A phenylalanine sits midway along a strand of this target, a bacterial transposase IS200-like domain-containing protein, and a 65-residue minibinder closes around it with a strand and a helix. The binder's strand slots between two strands of the target and hydrogen-bonds to both. All the structures and binding effects here are computed, so read them as plausible estimates that no experiment has checked.

The target: MRAFSCFFRSFFDNVKLYKAAHTVYKTQYHIVWITRYRRKILVTGVKSYLKIKLQEIRKYYPDWEYIEIGIKKDLIHLFMIIPPKYVVSKIVETIKKNTSSSLNRKFAFLKKVYWDRKGIWGKRYFVSTVGINEEVLRRYVESQEEETGQAQLEF

The starting binder: QEKKYLRAAITDQGNDDDEAELEALLDFARGNLTRQIMEITGASEEEVADEVERMVEALRKAALQ

In silico complex, binder last:
Amino acid sequence: MRAFSCFFRSFFDNVKLYKAAHTVYKTQYHIVWITRYRRKILVTGVKSYLKIKLQEIRKYYPDWEYIEIGIKKDLIHLFMIIPPKYVVSKIVETIKKNTSSSLNRKFAFLKKVYWDRKGIWGKRYFVSTVGINEEVLRRYVESQEEETGQAQLEF
Amino acid sequence: QEKKYLRAAITDQGNDDDEAELEALLDFARGNLTRQIMEITGASEEEVADEVERMVEALRKAALQ
């Protein structure tokens, strides 16, 4: 419980974006998806390699920051800070394509689990974000294009 | 007073319509939304439960359209 509360306080207290008030705000996302058919393929060695490949994507997108990477055997959770110019669907697409390709090349057993060659990831993803400035949040929504299935609360 | 907004979405069905995938994402969403609302409002898990369930159901309905 304490660690969870500290995580959210760190989200608001330690993000450099709020200390550099003259710059463009960066948007914070929780993004989650699962393996196709919920196969438990993300075992220790695969998980370790996946983390490496996730960090390698930053060579092409150095302004995509991972705050936390959570990996369960059939699920990945990314907590990220990303400039609002990037569309969430393109972020997810890029990460899924690169990691699916890399894992399939590295781990032969994945070709047996997914013999149809259609990738290791499910098509759906969950995303959530918190905005603390209505104007910044409005620009974010406009830049992401409208998606069905959204839920929103104002506090 | 500074306003805060919490937004959540699940993508539409795509080519792999797997009810188990949707349920797994909704289970995560429930936990994630609960934690975020509790942190934003200071409310207890019990106090946010009804609102979280409304959000989860909205996500489910939209994903199944």

That phenylalanine is the target's F126. Each mutant is built on the incumbent, the best design so far, and compared with it. Edits always refer to the binder.

## A9→Q + E21→M

The binder's A9 pairs its backbone with the target's V127 and touches Q150, while E21, in the first helix, rests against the target's I34. Which is predicted to bind more tightly, A9→Q + E21→M or the starting design?

The starting design, by a wide margin. The mutant cannot be placed reliably on the target, so there are no new contacts to read, and either edit could be responsible.

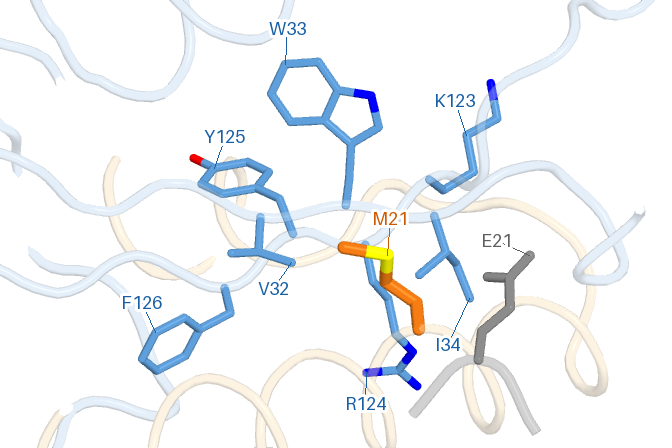
E21→M overlaid on the earlier pose near the target's I34 and R124, with the old side chain gray, the new one orange and target residues blue. Here and below, any dashes link polar atoms that lie close in one sampled model; some don't hold up in repeat predictions, and the text doesn't count them.

## A9→E

A9→E changes only that strand alanine beside the target's V127 and Q150. Does it lose predicted affinity?

No, it gains, and becomes the incumbent. E9 keeps both interactions and also leans on V127, so the longer side chain may cover more of the target's strand. Nearby, the binder's D18 takes over from D17 as the salt-bridge partner of the target's R124.

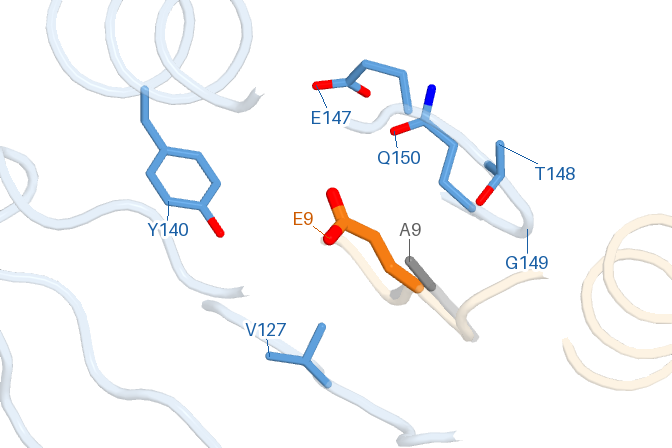
A9→E with the target's V127, T148 and Q150.

## L6→E + E39→Q

The binder's L6 makes backbone hydrogen bonds with the target's L153 and touches F155. E39, in the first helix, touches the target's F7. Is L6→E + E39→Q expected to bind worse than the incumbent?

Yes, far worse, and no dependable complex emerges. A charge among greasy side chains is a plausible cause, though the two edits are not separated.

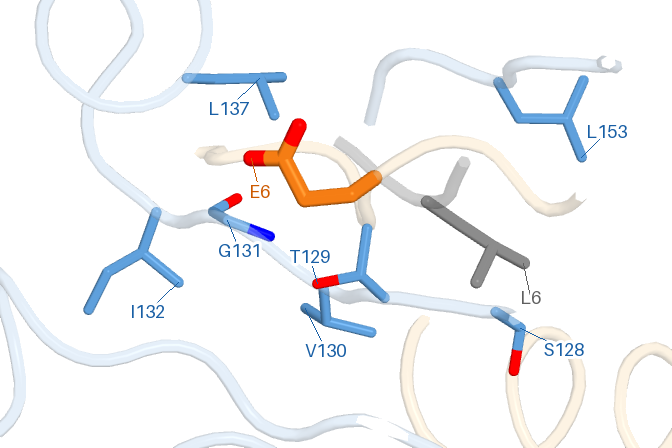
L6→E overlaid on the earlier pose near the target's V130 and L153.

## Q13→I + G14→D

In the loop after the binder's strand, Q13 grazes the target's K123 and R124, and G14 grazes R124. Would Q13→I + G14→D leave predicted binding unaffected?

No, it drops sharply. I13 meets K123, but D14 finds no lasting partner. Glycine allows backbone angles that other residues resist, so the loop may have lost a shape it needs, although the isoleucine could also be to blame.

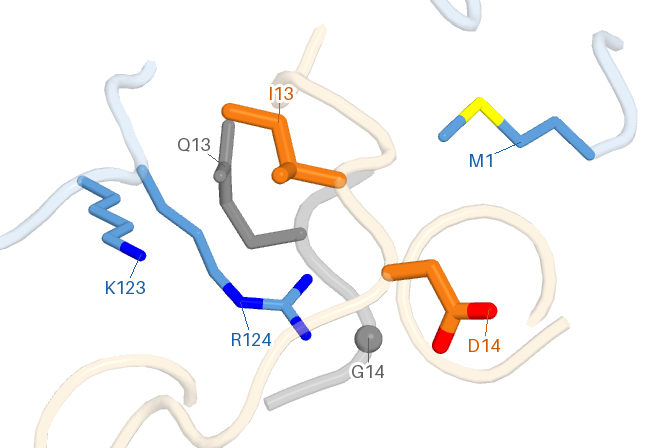
Q13→I + G14→D with the target's K123 and R124.

## K3→F + E21→V + I37→A

The binder's K3 forms a salt bridge with the target's E154. E21 touches I34 and hydrogen-bonds to the backbone of the target's Y37, and the binder's I37 lies against L153 and F155. Is the computed effect of K3→F + E21→V + I37→A positive, negative or null?

Strongly negative, with no trustworthy pose. The edits remove a charge pair, a hydrogen-bonding group and some hydrophobic bulk at once, and any of these could matter.

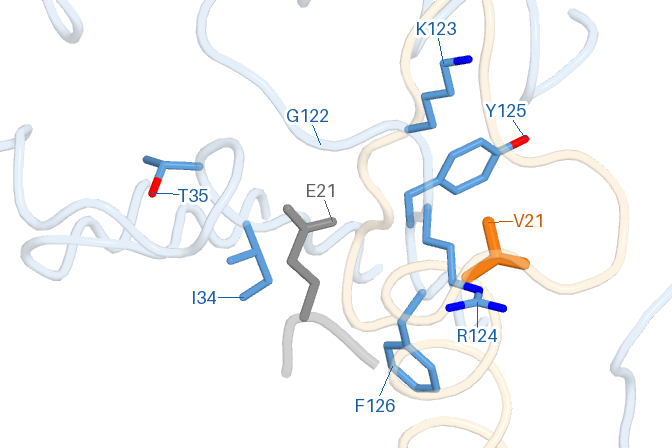
E21→V overlaid on the earlier pose near the target's I34, K123 and R124.

## L6→F + Q13→K + F28→M

The binder's L6 adjoins the target's L153 and F155, Q13 skims K123 and R124, and F28 nestles against V32, H77 and F126. Would you expect L6→F + Q13→K + F28→M to help the binder engage?

No, it should hinder engagement badly, and the docking becomes uncertain. Positions 6 and 28 stay hydrophobic, so their shape may matter. Alternatively, the new lysine may be repelled by the target's K123 and R124.

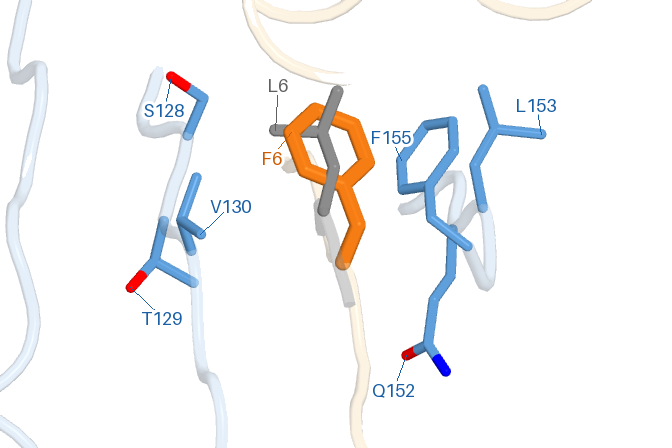
L6→F overlaid on the earlier pose near the target's V130, L153 and F155.

## L6→Q + A8→I + E39→V

Two strand residues change here: L6, paired with the target's L153, and A8, which pairs with A151 and touches F126. So does E39, beside the target's F7. Which has the higher predicted affinity, L6→Q + A8→I + E39→V or the incumbent?

The incumbent, by far. The mutant has no convincing placement. Isoleucine may crowd the space beside F126, but the loss of L6 is just as good a suspect.

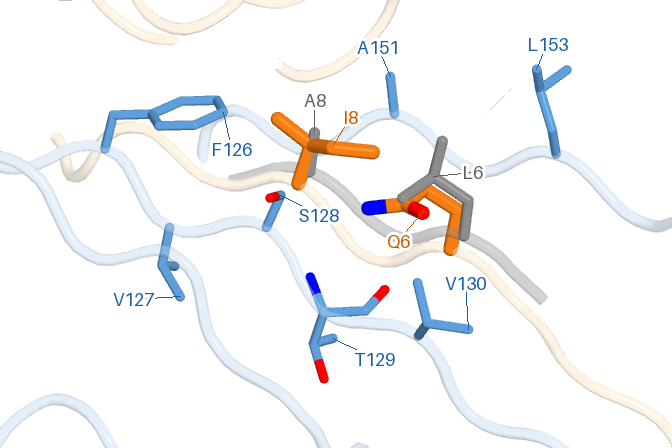
A8→I and L6→Q overlaid on the earlier pose near the target's F126, A151 and L153.

## I37→E + E39→F

In the binder's first helix, I37 meets the target's L153 and F155, and E39 meets F7. Does I37→E + E39→F cost affinity in the model?

Yes, affinity is lost. The binder shifts, neither new residue holds a contact, and its K3 and K4 let go of the target's E154 and F155. Putting a charge against the target's hydrophobic tail probably loosens this end, though F39 may contribute.

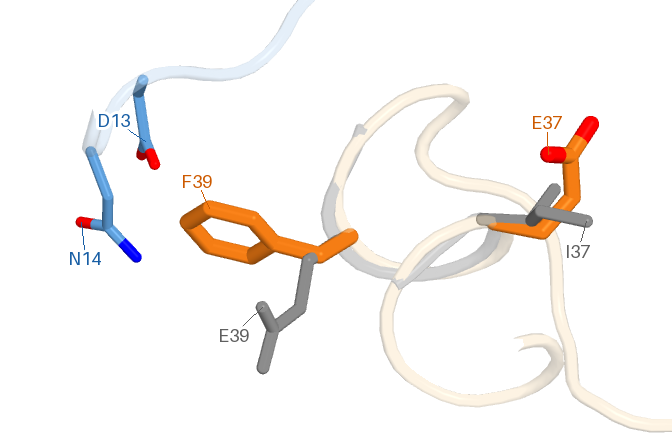
I37→E + E39→F near the target's D13 and N14, with the old binder overlaid on the new pose.

## D16→S + R54→Q

Neither D16, in the binder's loop, nor R54, in its second helix, has a persistent contact in the incumbent. Is D16→S + R54→Q predicted to be a worse binder?

No, it is far better, and both edits carry forward. S16 tucks against the target's K123 and R124, hydrogen-bonding to R124 through backbone and side chain. The binder's I10 now reaches R124 too, and D12 forms a salt bridge with it. Q54 stays off the interface, which suggests that a small polar serine settles the loop around the arginine, although it is never tested alone.

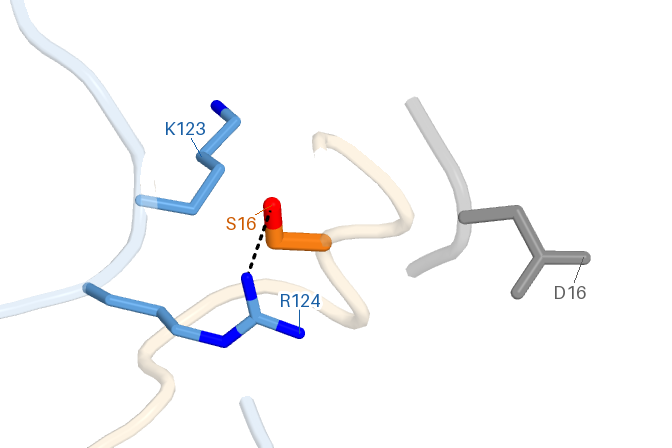
D16→S beside the target's K123 and R124, with the old binder overlaid on the new pose.

## E2→W

Near the start of the binder, E2 lies against the target's I132. Is it true that E2→W leaves modelled binding unchanged?

No, binding falls. W2 makes no stable contact, the pose moves, and the binder's I40 loses the target's V130. A big aromatic ring seems to find nowhere to settle here.

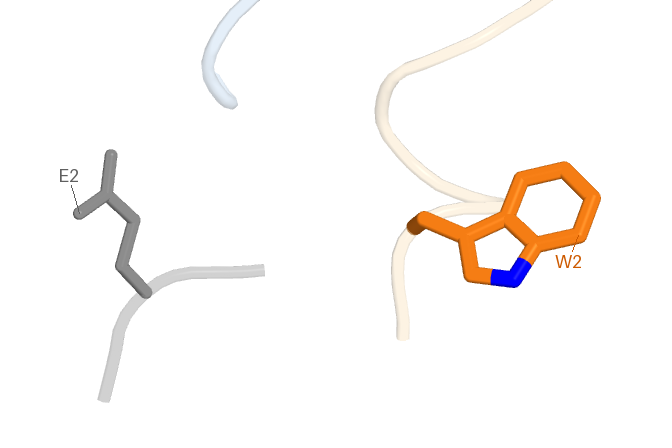
E2→W, with the old binder overlaid on the new pose and no target residue near enough to draw.

## S16→L + Q65→L

The binder's S16 touches the target's K123 and hydrogen-bonds to R124, while its last residue, Q65, has no regular partner. Does S16→L + Q65→L move predicted affinity up, down or not at all?

Down, a long way. Neither leucine engages the target. The binder's Q13 also loses hydrogen bonds to the target's S89 and K96, and D18 loses one to R124. With the damage centered on the loop, losing the serine is the likelier cause.

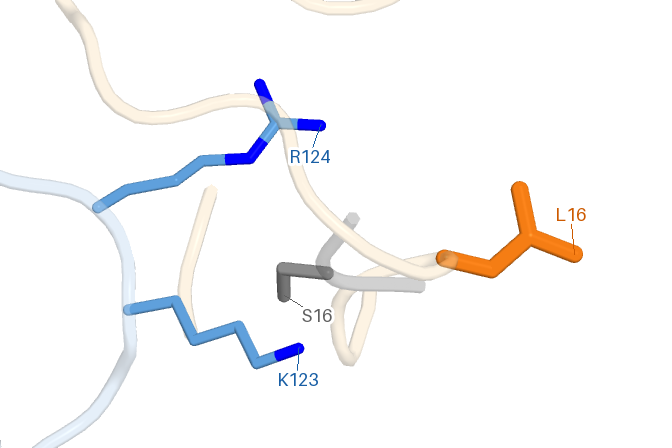
S16→L with the target's K123 and R124.

## S16→W

S16→W replaces the same serine, hydrogen-bonded to the target's R124, with no accompanying edit. Should it help the binder engage?

No, the prediction is much weaker binding. W16 reaches the target's R36, G122 and K123, but the serine's hydrogen bonds to R124 vanish, along with those from the binder's D18 and E21. Extra hydrophobic surface apparently cannot replace this polar network.

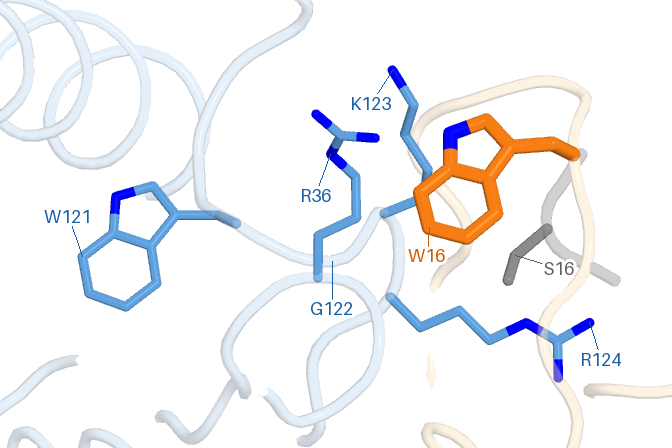
S16→W with the target's R36, G122, K123 and R124.

## Q13→L

The binder's Q13 now hydrogen-bonds to the target's K96 and the backbone of S89, pairs its own backbone with K123, and touches Y125. Which is expected to bind more tightly, Q13→L or the incumbent?

Neither. They look equivalent, and the incumbent stays. L13 gives up the bonds to S89 and K96 but keeps K123 and Y125. Those side-chain hydrogen bonds may be worth little because water can satisfy the same groups.

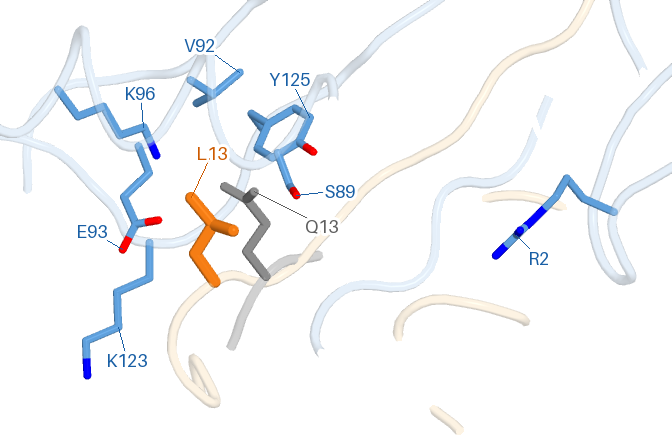
Q13→L with the target's S89, K96, K123 and Y125.

## N15→S + E21→Y + F28→L

The binder's N15 has no fixed partner. E21 now forms a salt bridge with the target's R124 and hydrogen-bonds to the backbone of K123 and R124, while F28 sits against V32, H77 and F126. Does N15→S + E21→Y + F28→L lose computed affinity?

Yes, a great deal, and no reliable pose remains. Tyrosine cannot supply the glutamate's charge, and leucine fills less space than phenylalanine. Either could explain the result.

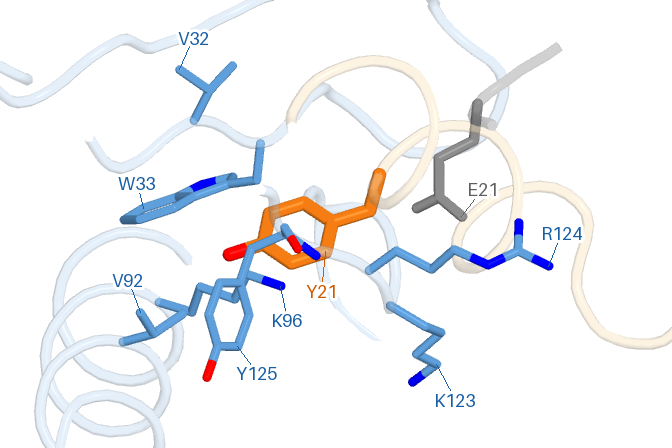
E21→Y overlaid on the earlier pose near the target's K123, R124 and Y125.

## A20→E

A20, in the binder's first helix, touches the target's R38. Is A20→E worse in the prediction?

No, the two are comparable, and the edit is not kept. E20 only brushes R38 and forms no salt bridge. An opposite charge nearby is apparently not enough.

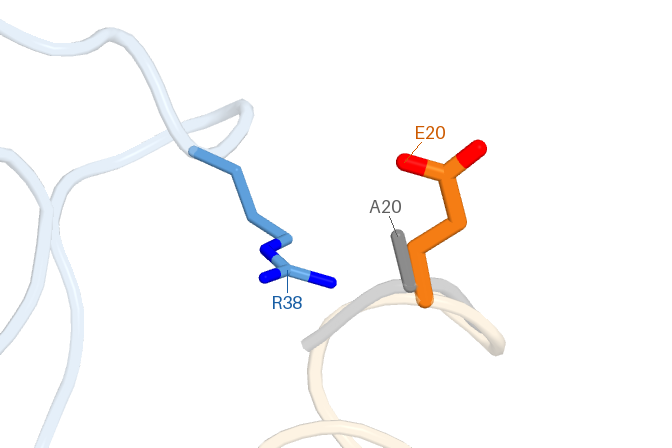
A20→E with the target's R38.

## L25→M

The binder's L25 fits against the target's V32, R124 and Y125. Would a swap as conservative as L25→M leave predicted binding unaffected?

No, it drops steeply. M25 touches a wider patch (the target's V32, W33, I34, Y125 and F126) but loses R124, and the binder's A24 loses I34. Branched leucine may fit better than long, flexible methionine, though the contacts alone do not explain so large a drop.

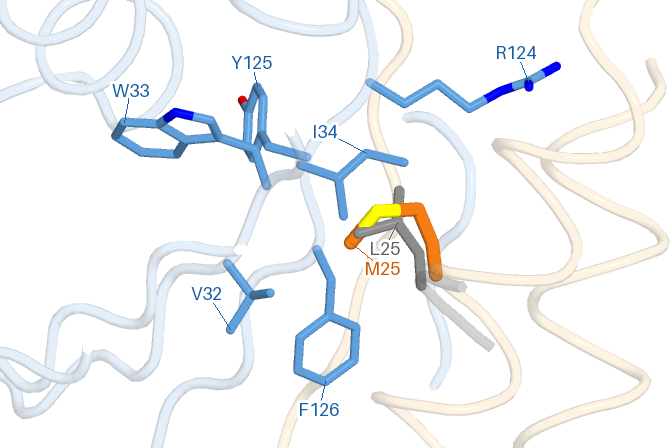
L25→M with the target's V32, W33, I34, R124, Y125 and F126.

## T11→V + A24→G + E51→R

The binder's T11 pairs with the target's Y125 and touches T148. A24 lies against I34 and R38, and E51, in the second helix, against L153. Is the modelled effect of T11→V + A24→G + E51→R positive, negative or null?

Positive, and all three edits join the incumbent. V11 keeps Y125, G24 only skims its old partners, and R51 grazes F155. The binder's K3 regains a salt bridge with the target's E154, and D18 gains a hydrogen bond to the backbone of Y37. Valine suits strands, but the edited residues make lighter contact overall, and no single one can take the credit.

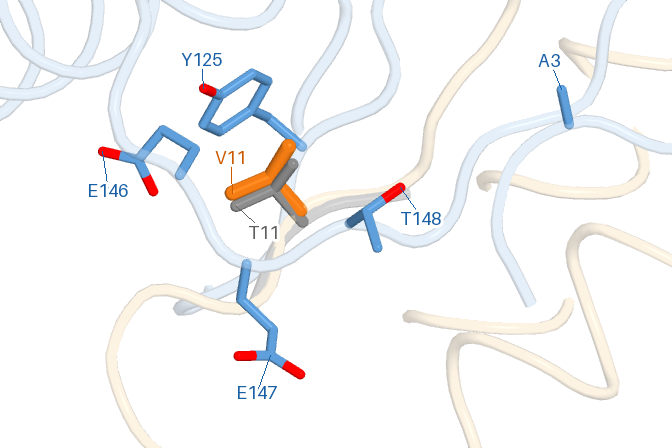
T11→V with the target's Y125 and T148.

## Y5→L + L6→Q + L25→F

The binder's Y5 pairs with the target's G131 and hydrogen-bonds to E134 and E154. L6 pairs with L153, and L25 meets V32, I34, R124 and Y125. Would you expect Y5→L + L6→Q + L25→F to improve engagement?

No, predicted binding is far weaker, and the mutant's position is unresolved. The tyrosine's hydroxyl is gone, position 6 turns polar, and a ring may overfill position 25. Their effects cannot be untangled.

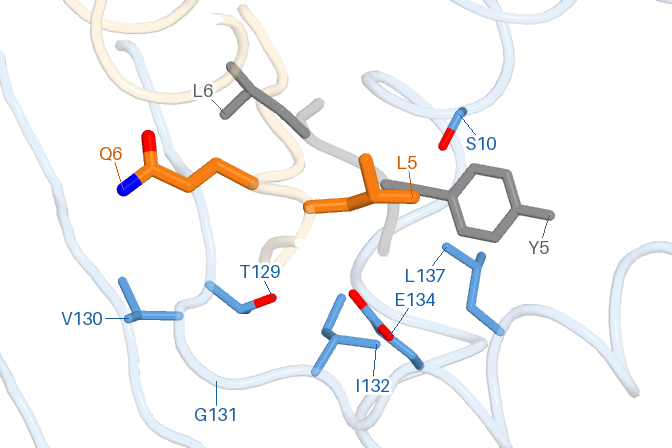
Y5→L and L6→Q overlaid on the earlier pose near the target's V130, G131 and E134.

## What this target wants

The best design carries A9→E + T11→V + D16→S + A24→G + E51→R + R54→Q. Its interface is modelled with confidence, and it is predicted to bind far better than the start.

Its sequence: QEKKYLRAEIVDQGNSDDEAELEGLLDFARGNLTRQIMEITGASEEEVADRVEQMVEALRKAALQ

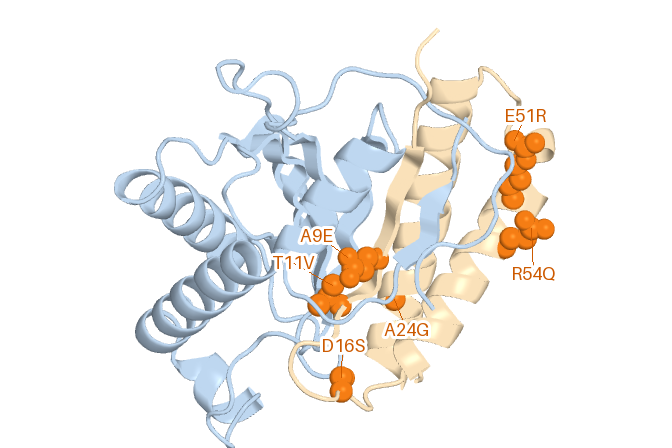
The final complex, with the target pale blue, the binder pale orange and the side chains that differ from the start as orange spheres.

The predictions favor a binder strand, from K4 to V11, whose backbone pairs with the target's Y125 to G131 on one side and A151 to F155 on the other. Glutamate beats alanine at binder position 9. Y5, L6 and A8 look worth keeping, although they change only alongside other edits.

They also favor a polar cradle for the target's R124, made of a small hydrogen-bonding serine at binder position 16, acids at 12 and 21, and the backbone of D18. Bulky hydrophobic residues at 16 fare badly, whereas position 13 tolerates leucine and position 20 glutamate.

The first helix supplies the hydrophobic fit, with L25 and F28 over the target's V32, Y125 and F126, and I37 against L153 and F155. Even methionine is a poor substitute at 25, and every mutant that changes binder position 6, 21, 28 or 37 does worse, always with other edits present. The predictions argue against charge on these hydrophobic patches, and against adding bulk, such as tryptophan at 2 or 16, just to touch more of the target.